# Designing an antibody Fv against a putative antibiotic biosynthesis monooxygenase

Target, a putative antibiotic biosynthesis monooxygenase from Parachlamydiaceae: MLTVIAKITARQDQVLATKEVLENLVASTLKEEGCRSYELYESIEEKNVFIFHEEWESKELLDRHLASKHIADFVERSHELLAKPVEIDLLKKV

Starting Fv, with heavy (H:) and light (L:) chains each numbered sequentially: VH: QVQLKESGPGLVAPSQSLSITCTVSGFSLLAALFNWVRQPPEKGLEWLGMIRGNGSTSYNSALKSRLSITKDNSKSQVFLKMNSLQTDDTARYYCAMFEIFRWLTYWGQGTLVTVSA VL: NIMMTQSPSSLAVSAGEKVTMSCKSSQSKGKGKPLDGYLAWYQQKPGQSPKLLIYWGEERNSGVPDRFTGSGSGTDFTLTINSVQTEDLAVYYCHQEHGPNTFGGGTKLEIK

Here is the predicted structure of the unmutated complex.
Amino acid sequence: MLTVIAKITARQDQVLATKEVLENLVASTLKEEGCRSYELYESIEEKNVFIFHEEWESKELLDRHLASKHIADFVERSHELLAKPVEIDLLKKV
Amino acid sequence: QVQLKESGPGLVAPSQSLSITCTVSGFSLLAALFNWVRQPPEKGLEWLGMIRGNGSTSYNSALKSRLSITKDNSKSQVFLKMNSLQTDDTARYYCAMFEIFRWLTYWGQGTLVTVSA
Amino acid sequence: NIMMTQSPSSLAVSAGEKVTMSCKSSQSKGKGKPLDGYLAWYQQKPGQSPKLLIYWGEERNSGVPDRFTGSGSGTDFTLTINSVQTEDLAVYYCHQEHGPNTFGGGTKLEIK
Repeated sequence: MLTVIAKITARQDQVLATKEVLENLVASTLKEEGCRSYELYESIEEKNVFIFHEEWESKELLDRHLASKHIADFVERSHELLAKPVEIDLLKKV
Repeated sequence: QVQLKESGPGLVAPSQSLSITCTVSGFSLLAALFNWVRQPPEKGLEWLGMIRGNGSTSYNSALKSRLSITKDNSKSQVFLKMNSLQTDDTARYYCAMFEIFRWLTYWGQGTLVTVSA
Repeated sequence: NIMMTQSPSSLAVSAGEKVTMSCKSSQSKGKGKPLDGYLAWYQQKPGQSPKLLIYWGEERNSGVPDRFTGSGSGTDFTLTINSVQTEDLAVYYCHQEHGPNTFGGGTKLEIK
């Protein structure tokens, strides 16, 4: 079991567009092999910040997700939507 | 640890084709973007092209007709093919990798290719 | 392709001095798209492969000293070395990832 935390900071004028793209990612990702959960959060205090909390069966299945078309499409658009790179942590439960 | 190593022919005759292999260890090809970059002796860096985790490619528009980038995920190898070489294609050829969400950059040591009659 | 113009082509400073170098993109003309998310800086020391210093215009890569700062937006970007060290002798390249990638021509930094 592999836990992923991803922090996504939208450009101030791209918050709604970013939210829509991220919601579509949730829908696509929940269909993937090895995805145990894929939850999107909106920061209460920072309106342009979103958090993914993800659970994957293995690193290999996460890597397949990262090679998916919907992730490739997101990566290409992220340069226009985000104020900074996605900040990601790979975690193991203690 | 991630390591990249280029393997190429060293010397190539004009009008022939170049094939270079980048062998990757310590990381999955699915989660990375691979770039080919060359540097002529005592000159600057020139981007040649890239291949994404999903296999899609992008190329330097000035060189696109002569370039092909492919990979074999099971062998952890990325390939550069360049056709119709001329002497001004003499350069050190690098492969370089970006980890898609961690923005780590790894470069190989490069392999020198000399185009000479 | 987007053209990246770096200036100066070379400079020499004493250790401890502040250095600023410029990278300008040709894409400013009528398109208006920011390059901030596409801009990186690389350091190439003599005889070595390039190393990533800055990406996304201003984000320092892991292990890069605080003396290196990326700034700018749109089409005008700056790399600053706040207090140059002798090991900073290198050529510095900017690089953009919007569409076909391009490198700038480089700025050679020498230490007096």

All structures and binding outcomes here are computed predictions rather than measurements.

## The heavy and light CDR loops

How does H:p.Ser28Asp + L:p.Gly37Val + L:p.Tyr55Phe compare with the starting design, our first reference?

Result: The mutant underperforms badly in silico and cannot be placed reliably on the target. In the reference, H:Ser28 grazes target Asp63, the L:Gly37 backbone hydrogen-bonds to target His79, and framework L:Tyr55 rests on target Pro85. Repulsion between the aspartates or crowding by valine could contribute, but neither is isolated.

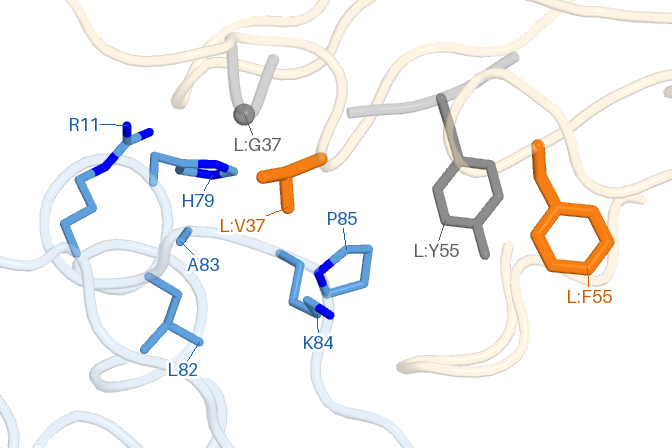
L:p.Gly37Val + L:p.Tyr55Phe near target His79 and Pro85, with old side chains gray, new ones orange and target residues blue. Dashes in these pictures mark polar contacts in a single prediction; only those that persist from model to model count as bonds in the text.

What does H:p.Asn54Asp + L:p.Tyr38Ala do?

Result: The pair is predicted to strengthen binding and becomes the reference. In CDR-H2, H:Asn54 only brushes target Ala67 and Ala72, whereas aspartate forms a backbone-to-backbone hydrogen bond with Ala67. In CDR-L1, alanine still packs against target His79, so the tyrosine ring seems dispensable. H:Arg52 also gains a salt bridge to target Glu76.

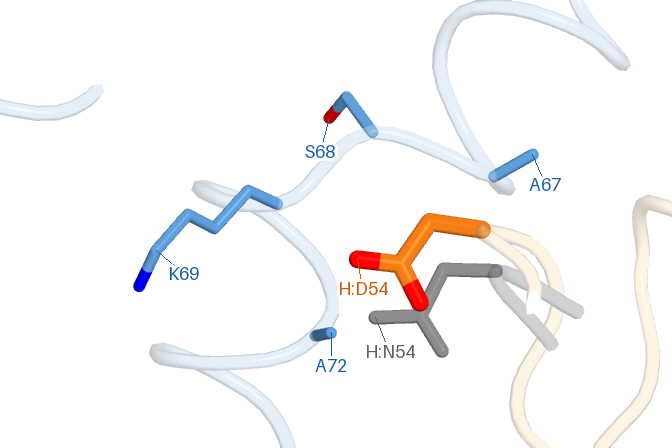
H:p.Asn54Asp beside target Ala67, Lys69 and Ala72.

What follows from H:p.Ala31Tyr + H:p.Asp54Ile?

Result: These mutations are predicted to be very harmful, and no dependable pose emerges. H:Ala31 in CDR-H1 normally sits against target Leu66, where tyrosine may not fit. Isoleucine might also disturb the backbone bond from H:54 to target Ala67.

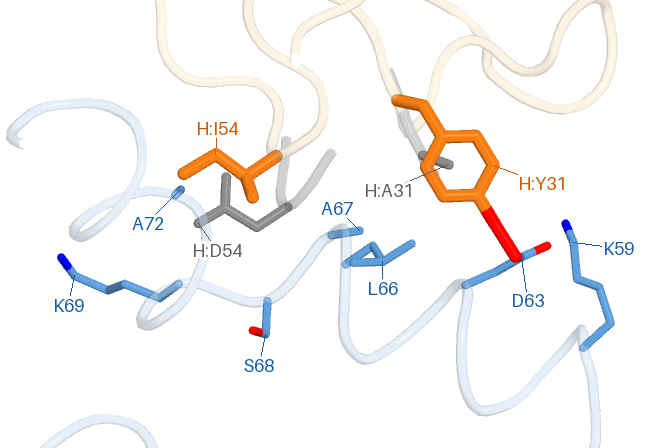
H:p.Ala31Tyr + H:p.Asp54Ile near target Leu66 and Ala67.

How does H:p.Gly53Leu + H:p.Phe101Leu fare?

Result: It underperforms in silico. H:Leu53 packs on target Ala67, which glycine only skims. In CDR-H3, however, H:Phe101 reaches target Leu66, Ile88 and Leu90, while leucine misses Leu90, perhaps filling this hydrophobic patch less well. The H:Asp54 backbone bond and L:Trp56 packing on target Ala83 also disappear.

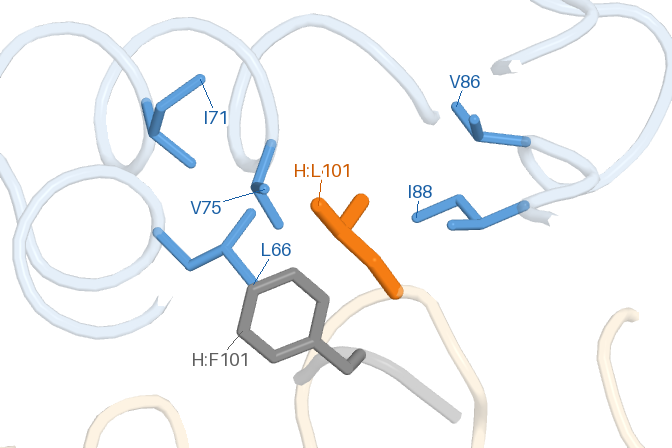
H:p.Phe101Leu near target Leu66 and Ile88, with the old binder laid onto the new pose.

## Contacts with the target's helices

Does H:p.Ser28Asn make a difference?

Result: It is predicted to be harmless but no help, so the reference stands. Asparagine hydrogen-bonds to and packs against target Asp63, which serine hardly reaches. The gain may be offset by loss of the H:Arg52 salt bridge and of L:Ala38 packing on target His79.

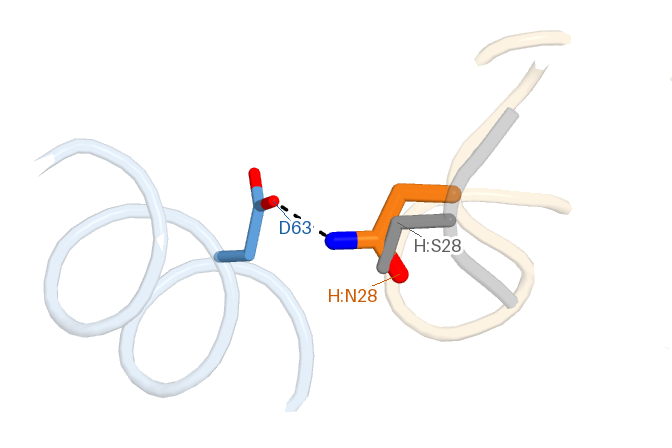
H:p.Ser28Asn beside target Asp63.

What about L:p.Ala38His?

Result: This mutation is predicted to weaken binding. Histidine packs on target His79 just as alanine does, but the bridge from H:Arg52 to target Glu76 is lost. That bridge is also absent with the original tyrosine, suggesting that a ring here shifts the fit unfavorably.

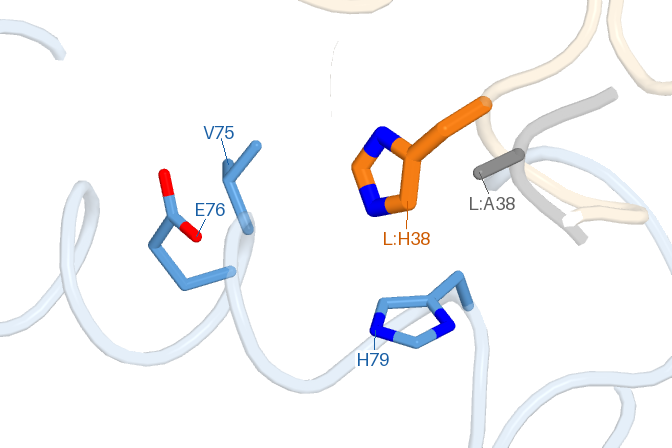
L:p.Ala38His near target Val75, Glu76 and His79.

What happens with H:p.Arg52Lys + H:p.Phe101Trp + L:p.Trp56Tyr?

Result: The mutant falls far short of the reference in silico, with no trustworthy pose. It alters the salt bridge to target Glu76, the ring on the hydrophobic patch, and a CDR-L2 tryptophan that covers target Ser78, His79 and Leu82 through Pro85 while hydrogen-bonding to the Ala83 backbone. Each swap is chemically conservative, so shape probably matters at one or more of these sites.

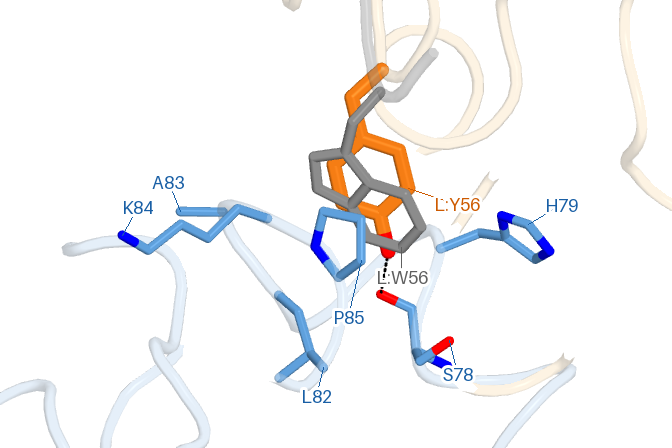
L:p.Trp56Tyr near target Ser78, His79 and Leu82 through Pro85.

How does H:p.Leu30Ala + L:p.Lys33Thr + L:p.Gly99Pro compare?

Result: The set is predicted to leave binding about the same and is not kept. H:Leu30 packs on target Asp63, Arg64 and Ala67, whereas alanine only grazes Asp63 and Ala67. L:Thr33 replaces a salt bridge to target Glu80 with packing, and L:99 in CDR-L3 stays marginal to target Glu76. The lost contacts appear expendable in this combination.

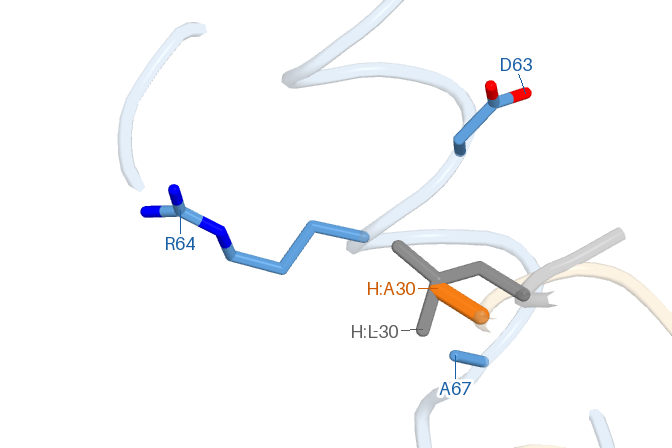
H:p.Leu30Ala near target Asp63, Arg64 and Ala67.

## CDR-L1 and CDR-H2

What does L:p.Gly37Asn do on its own?

Result: It is predicted to be helpful, and the mutant becomes the reference. Glycine by now makes only slight contact with target His79. Asparagine packs against that residue and hydrogen-bonds to target Arg11 and the backbones of His79 and Leu82. An amide can both donate and accept hydrogen bonds, which likely suits this junction of helix and loops.

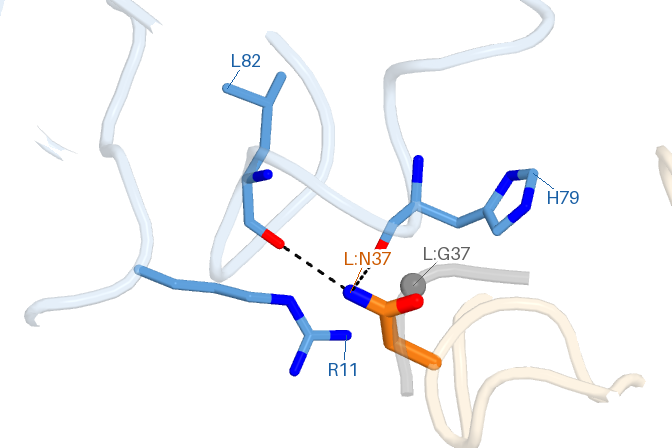
L:p.Gly37Asn among target Arg11, His79 and Leu82.

How does H:p.Gly53Pro + L:p.Lys33Val + L:p.His98Val perform?

Result: It outperforms the reference in silico and replaces it. Proline turns a glancing contact with target Ala67 into packing and may stiffen CDR-H2. L:Val33 packs on target His79 and Glu80, where lysine in the outgoing reference has no stable partner. L:Val98 gives up faint contacts with target Glu76 and His79.

H:Phe101 also gains target Ile71, Phe74 and Val75. Together these gains apparently outweigh the loss of H:Asp54's backbone bond, its packing on target Lys69, and H:Trp103's packing on target Val75.

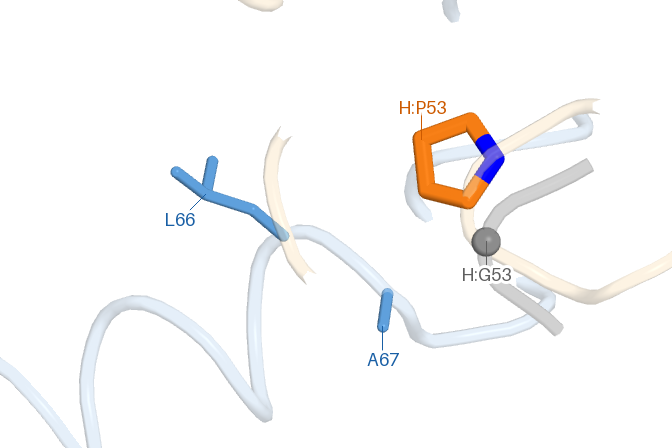
H:p.Gly53Pro beside target Leu66 and Ala67.

## CDR-L2 and the heavy-chain loops

What is the effect of H:p.Leu33Ile + H:p.Phe34Met + L:p.Glu59Tyr?

Result: The combination is predicted to weaken binding sharply. L:Tyr59 keeps glutamate's contact with target Pro85 and adds Lys84. Neither heavy-chain position steadily touches the target, before or after. Yet CDR-L1 loses the L:Asp36 salt bridge to target Arg11, along with an L:Asn37 hydrogen bond and L:Ala38 packing at target His79. The heavy-chain mutations may act indirectly, by changing how the loops are supported.

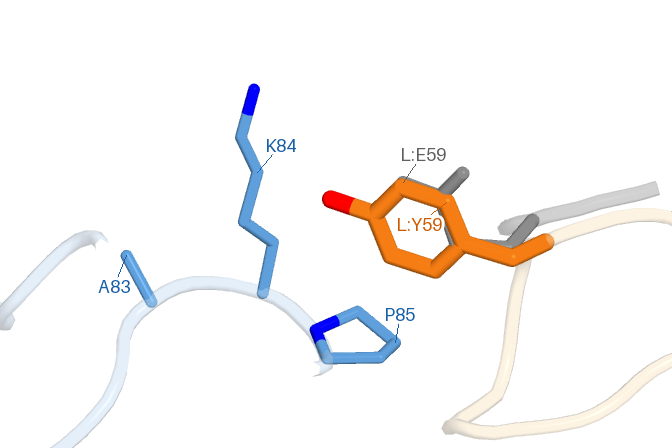
L:p.Glu59Tyr near target Ala83, Lys84 and Pro85.

Where does H:p.Arg52Pro + L:p.Pro34Arg + L:p.Trp56Met lead?

Result: It underperforms by a wide margin in silico, and its pose is uncertain. In the reference, H:Arg52 only skims target Glu76 and L:Pro34 only skims target Arg11, while L:Trp56 packs broadly from target Ser78 to Pro85. Losing that flat ring is a plausible cause, though removing one proline and adding another could also reshape the loops.

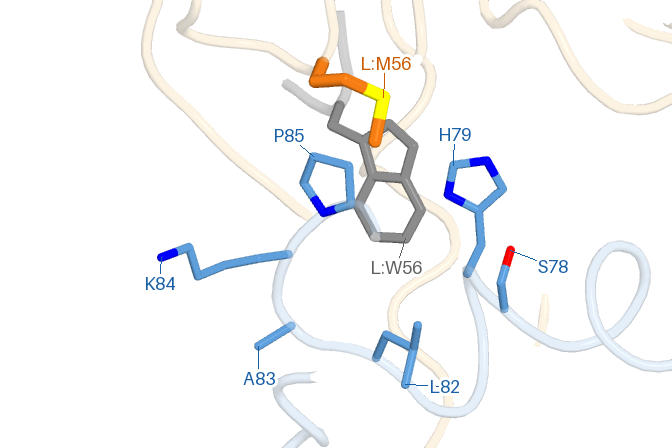
L:p.Trp56Met near target His79 and Leu82 through Pro85, with the mutant laid onto the earlier design's pose.

What comes of H:p.Leu30Ala + H:p.Ala31Ile?

Result: A large loss of binding is predicted. H:30 goes from packing on target Asp63 to grazing Ala67, and H:31 shifts from target Leu66 to Asp63. Since alanine at H:30 is tolerated in an earlier combination, suspicion falls on the larger H:31, although it is never changed alone.

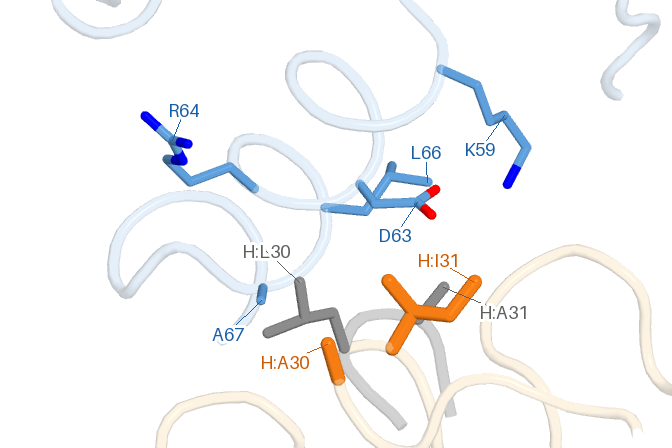
H:p.Leu30Ala + H:p.Ala31Ile near target Asp63, Leu66 and Ala67.

How about H:p.Leu30Ile + H:p.Arg52Ser + L:p.Asp36Asn?

Result: This set is predicted to be strongly harmful. Isoleucine preserves packing on target Asp63, but serine loses the light contact with target Glu76, and neutral L:Asn36 loses the salt bridge to target Arg11. L:Asn37's hydrogen bonds to target Arg11 and His79 go too, as does H:Asp54's packing on target Ala72. The charge at L:36 may help hold CDR-L1's polar network together.

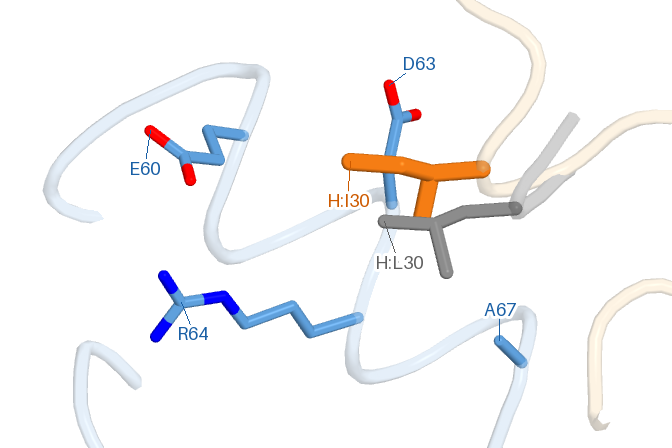
H:p.Leu30Ile near target Asp63, Arg64 and Ala67.

What does H:p.Leu29Ile + H:p.Ser58Tyr + L:p.Glu59Tyr bring?

Result: The mutant outperforms in silico and becomes the reference. H:Tyr58 in CDR-H2 packs against and hydrogen-bonds to target Glu76, which serine does not reach. L:Tyr59 again extends from target Pro85 to Lys84, so its earlier poor showing probably reflects the accompanying mutations.

H:29 has no stable target contact as either residue, but H:Leu30, H:Ala31 and H:Ile100 gain packing on target Arg64, Asp63 and Leu66, respectively. No single mutation can take the credit.

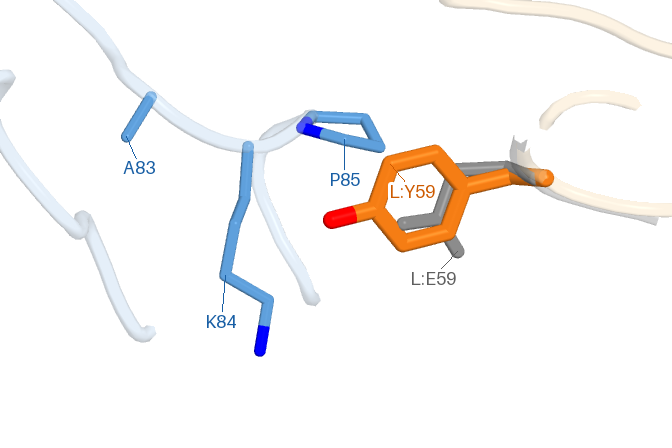
L:p.Glu59Tyr beside target Lys84 and Pro85.

## The whole interface

This last mutant is the best overall, with a confidently modelled interface and much stronger predicted binding than the start. It carries H:p.Leu29Ile + H:p.Gly53Pro + H:p.Asn54Asp + H:p.Ser58Tyr + L:p.Lys33Val + L:p.Gly37Asn + L:p.Tyr38Ala + L:p.Glu59Tyr + L:p.His98Val.

Final sequence: VH: QVQLKESGPGLVAPSQSLSITCTVSGFSILAALFNWVRQPPEKGLEWLGMIRPDGSTYYNSALKSRLSITKDNSKSQVFLKMNSLQTDDTARYYCAMFEIFRWLTYWGQGTLVTVSA VL: NIMMTQSPSSLAVSAGEKVTMSCKSSQSKGKGVPLDNALAWYQQKPGQSPKLLIYWGEYRNSGVPDRFTGSGSGTDFTLTINSVQTEDLAVYYCHQEVGPNTFGGGTKLEIK

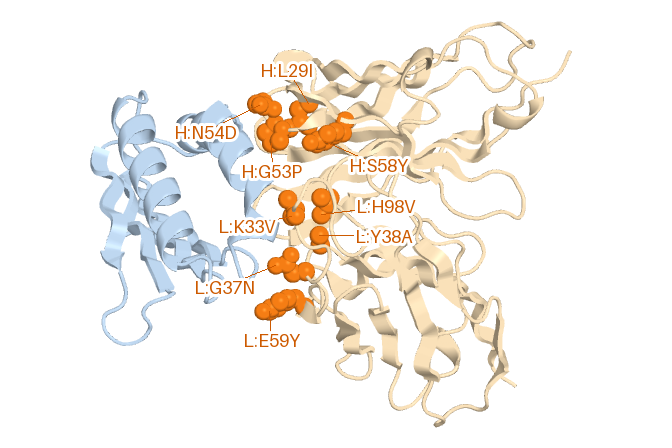
The final complex, with the target pale blue, the binder pale orange and side chains that differ from the start as orange spheres.

The predictions favor hydrophobic cover in two places. H:Phe101, assisted by H:Ile100, lies on the patch formed by target Leu66, Ile71, Phe74, Val75 and Val86. L:Trp56 spreads over target His79 and the Leu82 to Pro85 loop, with H:Trp103, L:Tyr55 and L:Tyr59 also meeting Pro85.

Around these, they favor matched polar groups: an acid at L:36 for target Arg11, an amide at L:37 for target Arg11, His79 and Leu82, and H:Arg52 and H:Tyr58 for target Glu76. Compact side chains appear to suit H:31 and H:53 against target Leu66 and Ala67, and L:33 and L:38 against target His79.

They disfavor a ring at L:38 and, on evidence from combined mutations only, enlarging H:31, replacing H:Arg52, H:Phe101 or L:Trp56, neutralizing L:Asp36, or altering H:Leu33 and H:Phe34. A new contact seems most useful when the rest of the interface stays well seated.